Side-chain choices in a minibinder for a RES domain protein

The target, a RES domain-containing protein from Pseudomonadota: MWTPSALASERRPIDGAFWRVVEAQHRNSTLALVEDANLADQAILEAEIETVKPTLPLAARGLHYLLSTPFRYRPGYPGSRFRRHDQGPGANDGVFYAAEAIETAMAETAFYRFLFFSFTEMRGRPSNTPHTAFQADVTGLALDLTLPPLNRDRADWTRPVDYEPCQSLADAARQAEVEAILYESVRDPERRRNIAVLRPEVLARGRQITGQQTWWLHMTPDVVTCVCEFPAQGLSYRRADFSDPRLG

The starting binder, 91 residues long: MSLLGRVITGNKKGIREMIDIMAGVLVRTVEKLRARGKKVTFEAQKELYKYLVYELADDGYPSDLADYYWEEFLKYKKNRPKVQEALKDQN

In silico complex, binder last:
């Protein structure tokens, strides 16, 4: 078990840019199918939406929305690798997840799309959807779980389904004023590094967004094919190549 | 990528909670727009509901996610006469 004081002594400065992938957003019209809708009607809609949006933490104010959004929402059971499920009002902010390499970010995206279909029993119709890959600028104090002494517990950090060890580490890390965690990606075949940003301030210290690519993801039940035109690059991930038991 | 939204959509309790919240937003919006003389058809409701999924997703708007939640909302509505009455299609 790692204590907050032990983790505080292991914090190291990091300054870099990390990739995150999101489906491209199309916000064309909100009331297009409501005849004679006007600004007052739109304001009614927006006011109702605001009644249910989680409050954006003060520390995430001023961030680009692609960076701030992960800090707004609270996951249900069982949480994520470094964040427990909803624990009520408190200091536990969200986590911004990203990857050192674009290939790692795409592997994570492909994996969770396969997992989504496994959980929802939704029919996996072939689709070809645009995604934005962007680089988030990170400046702060981080732990690196891939390096000594923390890598002695690599088996705990790389559990594919049971996040309890990582979630306990993150609790202690937050107490130790750790701002981010570098860790091995279980989903990437090359096991390259991911980052879990615990504190929004880390993203606010720099240029926020430092790179962007458009990727098209073609999804079938067994394969995700990812294509970027500029720069030219193609990636492919088969469901069978992931060893996660939830993908059955 | 390890998006929280993907974890949420895999959690049945979290999914049901989100459907209930979004149903409330949809009903209140439709009622207010209709009180202002606006015609809010089934297709307008579908578009509004999918937009609401977009606004409440963690950091993206997966097309599959919106389709999934709309289908789950239709199942939800079948067992709720008050919601059915509030949303009756005006065509």
């Amino acid at each position: 078990m790692w204590t907050p004081s032990a983790l505080a002594s292991e914090r190291r400065p990091i300054d870099g840019a990390f990739w995150r992938v999101v489906e491209a957003q199309h916000r064309n019209s909100t009331l297009a199918l409501v005849e004679d809708a006007n600004l007052a009607d739109q304001a009614i809609l927006e006011a109702e939406i605001e009644t249910v949006k989680p409050t954006l933490p003060l520390a995430a104010r001023g961030l680009h929305y692609l960076l701030s959004t992960p800090f707004r929402y609270r996951p249900g059971y069982p949480g994520s690798r470094f964040r427990r499920h909803d624990q009520g009002p408190g200091a536990n902010d969200g986590v911004f997840y990203a990857a050192e390499a674009i290939e790692t970010a795409m592997a994570e995206t492909a994996f969770y799309r396969f997992l989504f279909f496994s959980f929802t029993e939704m029919r996996g119709r072939p689709s070809n959807t645009p995604h934005t890959a962007f680089q988030a600028d990170v400046t702060g104090l981080a732990l690196d779980l891939t390096l000594p002494p923390l890598n002695r517990d690599r088996a705990d950090w790389t559990r594919p389904v049971d996040y309890e060890p990582c979630q306990s580490l993150a609790d202690a890390a937050r107490q130790a004023e750790v701002e981010a965690i570098l860790y091995e990606s279980v989903r990437d075949p090359e096991r390259r590094r991911n980052i879990a940003v615990l504190r929004p301030e880390v993203l606010a210290r720099g240029r926020q967004i430092t790179g962007q690519q458009t990727w098209w993801l073609h999804m079938t039940p067994d394969v995700v094919t990812c294509v970027c035109e500029f720069p030219a690059q193609g990636l492919s991930y088969r469901r069978a190549d992931f060893s996660d038991p939830r993908l059955g | 990528m390890s998006l929280l939204g993907r974890v949420i959509t895999g959690n049945k309790k979290g999914i049901r909670e989100m459907i209930d919240i979004m149903a409330g937003v949809l009903v209140r919006t439709v009622e207010k727009l209709r009180a202002r003389g606006k015609k809010v058809t089934f297709e307008a409701q579908k578009e509004l509901y999918k937009y609401l999924v977009y606004e409440l997703a963690d950091d993206g708007y997966p097309s599959d996610l919106a389709d999934y939640y709309w289908e789950e909302f239709l199942k939800y509505k079948k067992n709720r006469p008050k919601v059915q009455e509030a949303l009756k299609d005006q065509n």

The binder's second and third helices lie against a target helix bearing nonpolar L45, I49 and V52 among acidic D41, E46 and E48. Its fourth helix meets another patch, around target E23, R113 and F116.

Nothing here is measured in a laboratory: every structure is computed, and each effect is judged from the modelled interface. Each variant makes one substitution in the incumbent, the best binder so far.

What does Y68F do in the fourth helix? It is predicted to be tolerated, and the starting design remains the incumbent. The ring still touches target T120 and adds F116, suggesting that the hydroxyl contributes little.

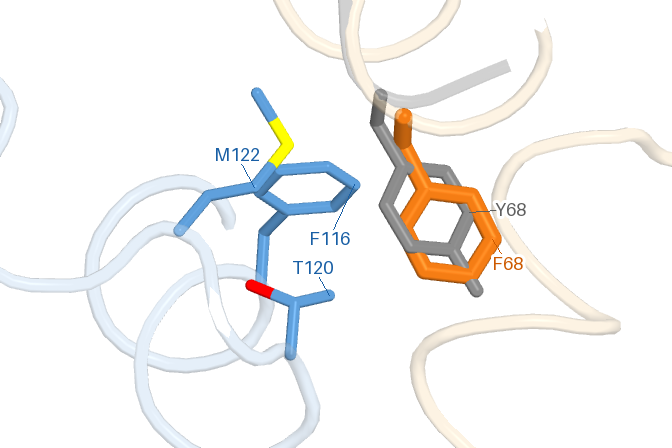
Y68F near target F116, T120 and M122, with the old side chain gray, the new one orange and target residues blue. Throughout, dashed lines are the polar contacts of just the one model drawn; the text follows the consensus of the predictions, so the two can differ.

How does Y51I fare in the third helix? It is expected to make little difference and is not kept. Tyrosine rests against target T30, L45 and I49 and hydrogen-bonds to E46, whereas isoleucine touches S29. The binder also shifts, gaining contacts with target F116 and F117 that may offset the loss.

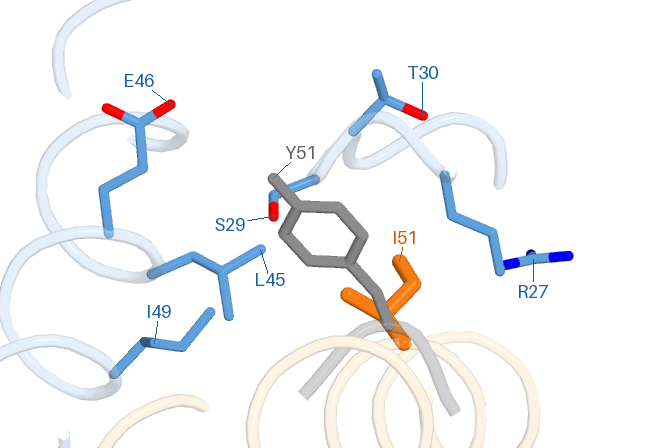
Y51I with target S29, T30, L45, E46 and I49.

What follows from P62T, in the loop before the fourth helix? It is predicted to stabilize the complex, and this variant becomes the incumbent. Proline only grazes target E23, while threonine forms a backbone hydrogen bond to it. Replacing proline frees a backbone amide and relaxes the loop, either of which could improve the fit.

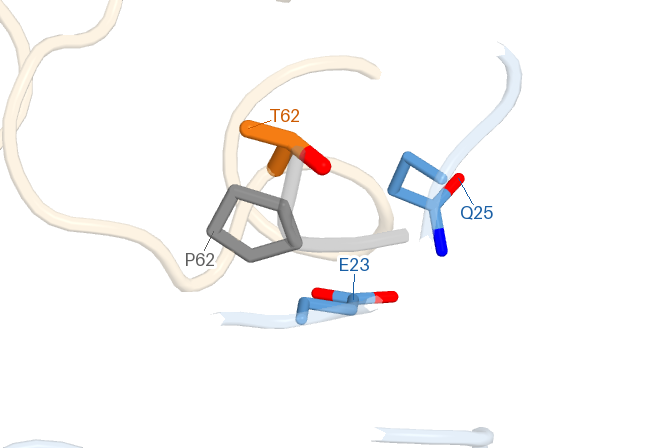
P62T beside target E23 and Q25.

What is the effect of I8W in the first helix? It is expected to hurt, so I8 stays. Isoleucine nestles among target Y112, L115 and F116, but tryptophan loses the F116 contact. Its broad ring may fit this nonpolar patch less well.

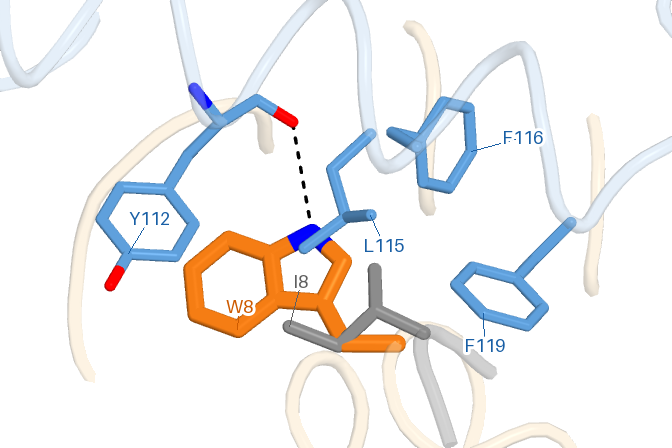
I8W among target Y112, L115, F116 and F119.

How does the loop substitution Y61Q compare? The prediction is neutral, leaving the incumbent in place. Tyrosine leans on target R113, while glutamine only brushes E23, Y112, R113 and F116. The ring's contact therefore seems dispensable.

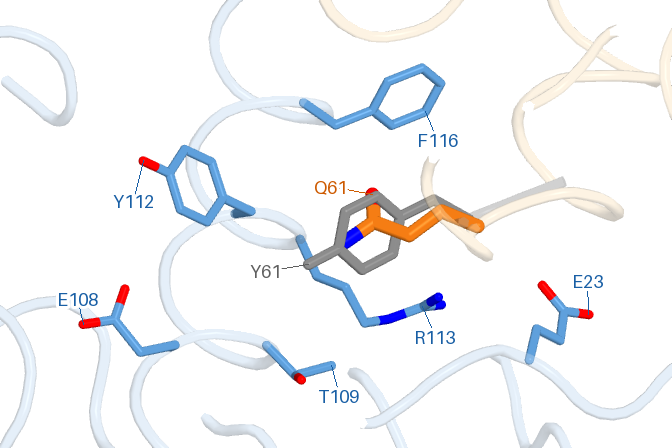
Y61Q near target E23, Y112, R113 and F116.

What happens with V25K in the second helix? It is predicted to destabilize the complex and is set aside. Lysine keeps valine's contacts with target E48 and V52, adding a salt bridge to E48 and hydrogen bonds to T51 and the E48 backbone. However, binder I21 and L52 lose touch with target V52 and I49, respectively, and binder Y51 loses its hydrogen bond to target E46. The disruption nearby probably outweighs the new polar bonds.

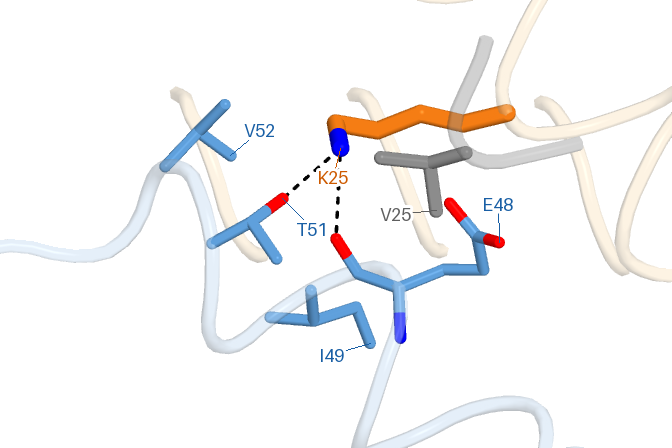
V25K with target E48, I49, T51 and V52.

Where does L52I, in the third helix, leave the design? It is predicted to be advantageous and joins P62T in the incumbent. Both isomers touch target I49, which binder V25 now reaches too. Branching closer to the backbone may let the helices settle more snugly around that nonpolar side chain.

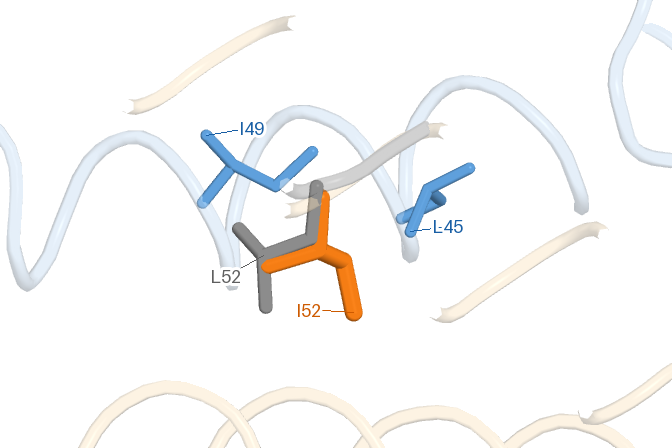
L52I beside target L45 and I49.

What does M1Y do at the binder's amino terminus? It is expected to help and is carried forward. Methionine makes a backbone-to-backbone hydrogen bond with target R74; tyrosine instead hydrogen-bonds to the backbone of target V52 and lies against P54 and P75. Binder D58 also trades target Y73 for T69. Aromatic rings pair well with prolines, which may help anchor this end of the chain.

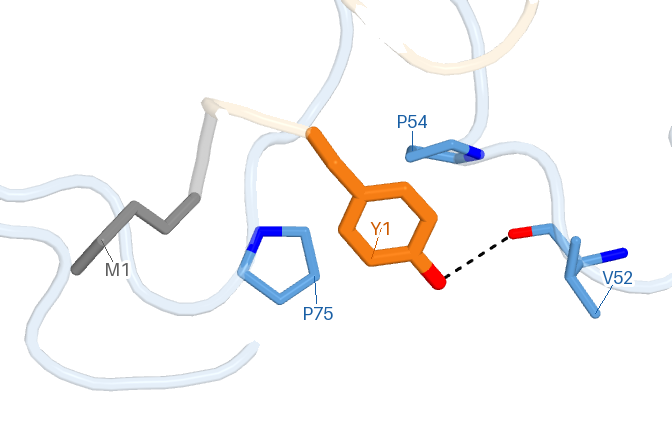
M1Y near target V52, P54 and P75, with the old binder laid onto the new pose.

How does T62K fare in this incumbent? It is predicted to be damaging, so threonine stays. T62 now rests against target R113. Lysine exchanges that contact for a backbone hydrogen bond to target E23, while binder Y61 picks up R113 and binder D58 loses target T69. The E23 bond alone is evidently insufficient, and a long, positive side chain may sit poorly near arginine.

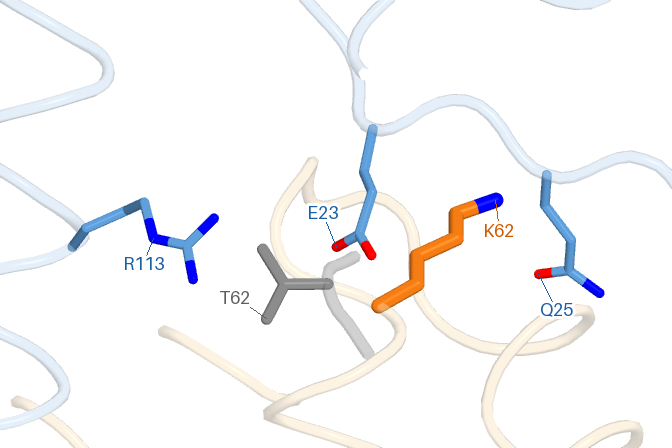
T62K with target E23, Q25 and R113.

What comes of I8F? This variant is predicted to destabilize the complex and is dropped. Phenylalanine retains isoleucine's contacts with target Y112, L115 and F116 and adds F119, while binder D58 regains target Y73. These contacts do not explain the result, though together with I8W it suggests that aromatic bulk is unwelcome here.

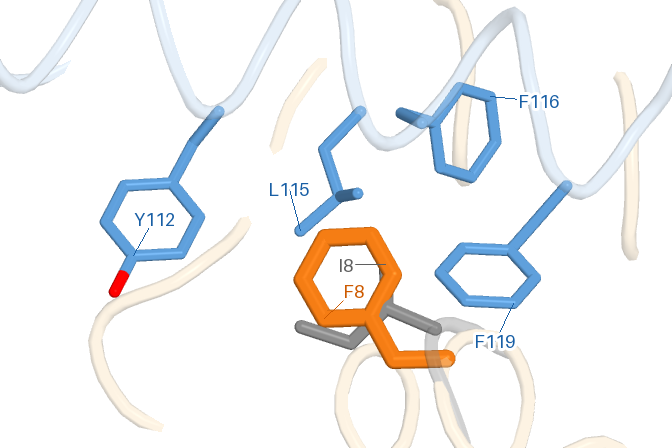
I8F among target Y112, L115, F116 and F119.

What about K38L, in the loop after the second helix? It is predicted to be tolerated, without displacing the incumbent. Lysine touches target V34, forms a salt bridge with D41 and hydrogen-bonds to the D36 backbone. Leucine simply lies against target V34, D36, A37 and D41, and binder R36 loses its hydrogen bond to target N38. Broader packing may compensate for the missing polar bonds.

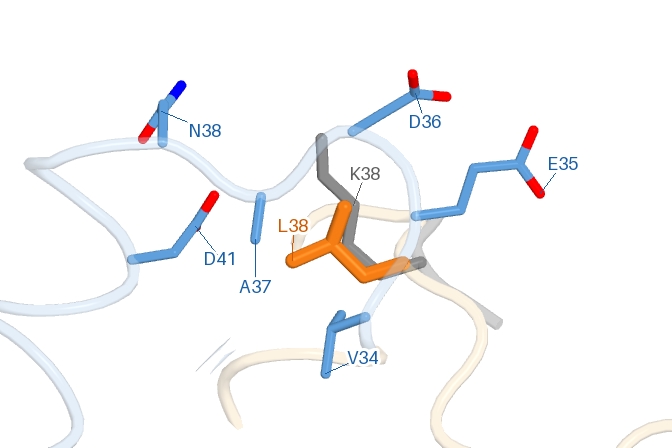
K38L near target V34, D36, A37, N38 and D41.

How does V7T affect the first helix's side of the interface? It is expected to hurt, and valine is retained. Either residue touches target F116. Elsewhere, binder E55 gains a backbone hydrogen bond to target Y73, and binder D58 moves from target T69 to Y73. Since threonine resembles valine in shape, the likely cost is a hydroxyl placed against a nonpolar surface.

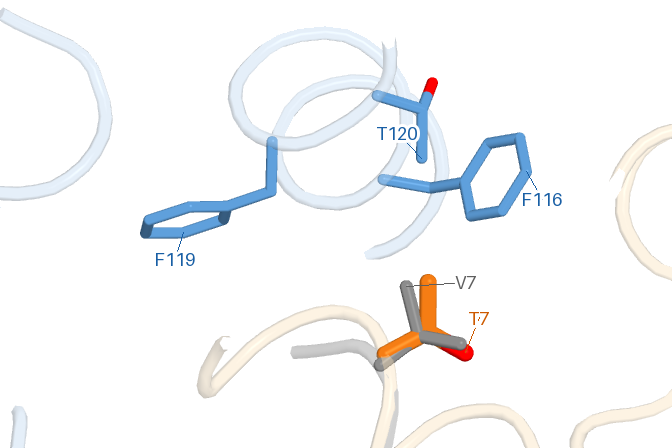
V7T beside target F116, F119 and T120.

What is the effect of V25M? It is predicted to be severely damaging and is rejected. Valine touches target E48, I49 and V52; methionine loses E48, while binder Y1 gains packing against target V52. So modest a change hardly explains the size of the drop, but both substitutions at 25 suggest that a long side chain fits poorly.

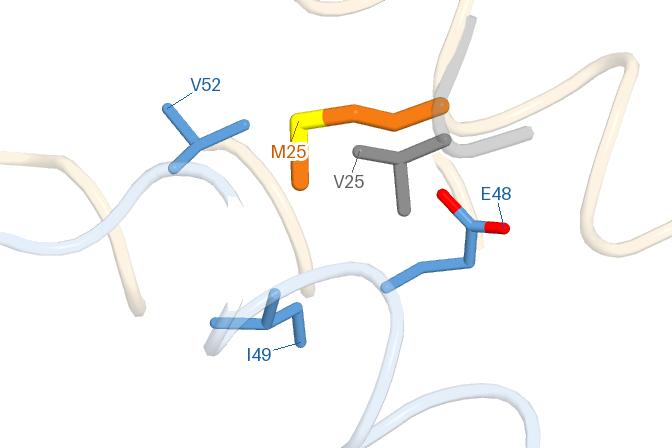
V25M with target E48, I49 and V52.

How does K32N compare, further along the second helix? Little change is expected, and the incumbent stands. Asparagine keeps lysine's contact with target I44 and replaces the salt bridge to E48 with a hydrogen bond, so a neutral polar partner appears sufficient.

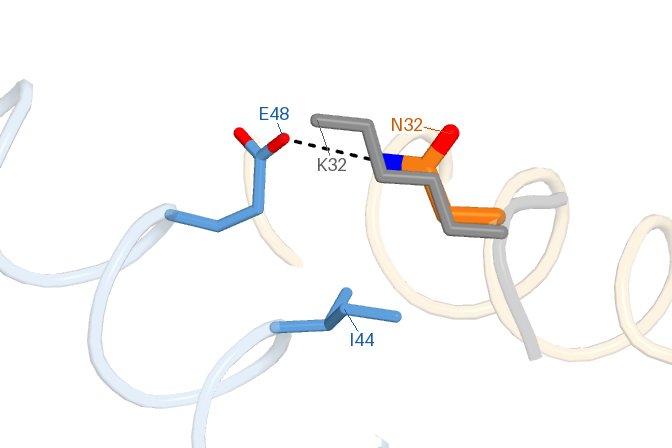
K32N beside target I44 and E48.

What does T62H do? It is predicted to destabilize the complex and is not adopted. Histidine keeps threonine's contact with target R113 and adds E23 and F116, so the contacts offer no clear cause. Taken with T62K, it suggests that this loop prefers a small side chain.

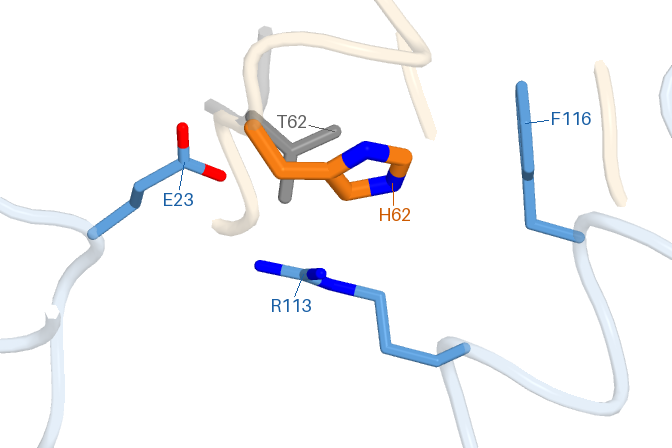
T62H with target E23, R113 and F116.

The best design overall, predicted to be far better than the start, carries M1Y+L52I+P62T: YSLLGRVITGNKKGIREMIDIMAGVLVRTVEKLRARGKKVTFEAQKELYKYIVYELADDGYTSDLADYYWEEFLKYKKNRPKVQEALKDQN

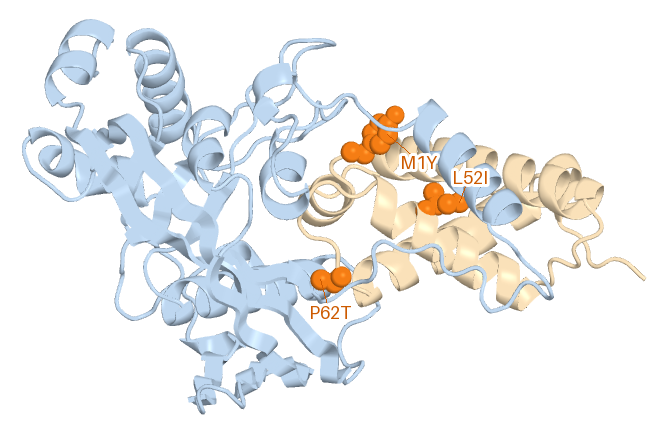
The final complex, with the target pale blue, the binder pale orange and the side chains of M1Y+L52I+P62T as orange spheres.

The predictions favor compact, branched nonpolar side chains on both target patches: binder V25 and I52 around target I49, and binder V7 and I8 against target F116. They also favor tyrosine at binder position 1, beside target P54 and P75, and threonine at 62, near target R113. Binder positions 32, 38, 51, 61 and 68 are more forgiving, each accepting the one alternative tried, although the change at 51 shifts the pose. The choices to avoid are long side chains at 25, aromatic rings at 8, a polar group at 7, and proline, lysine or histidine at 62, even where they add modelled contacts.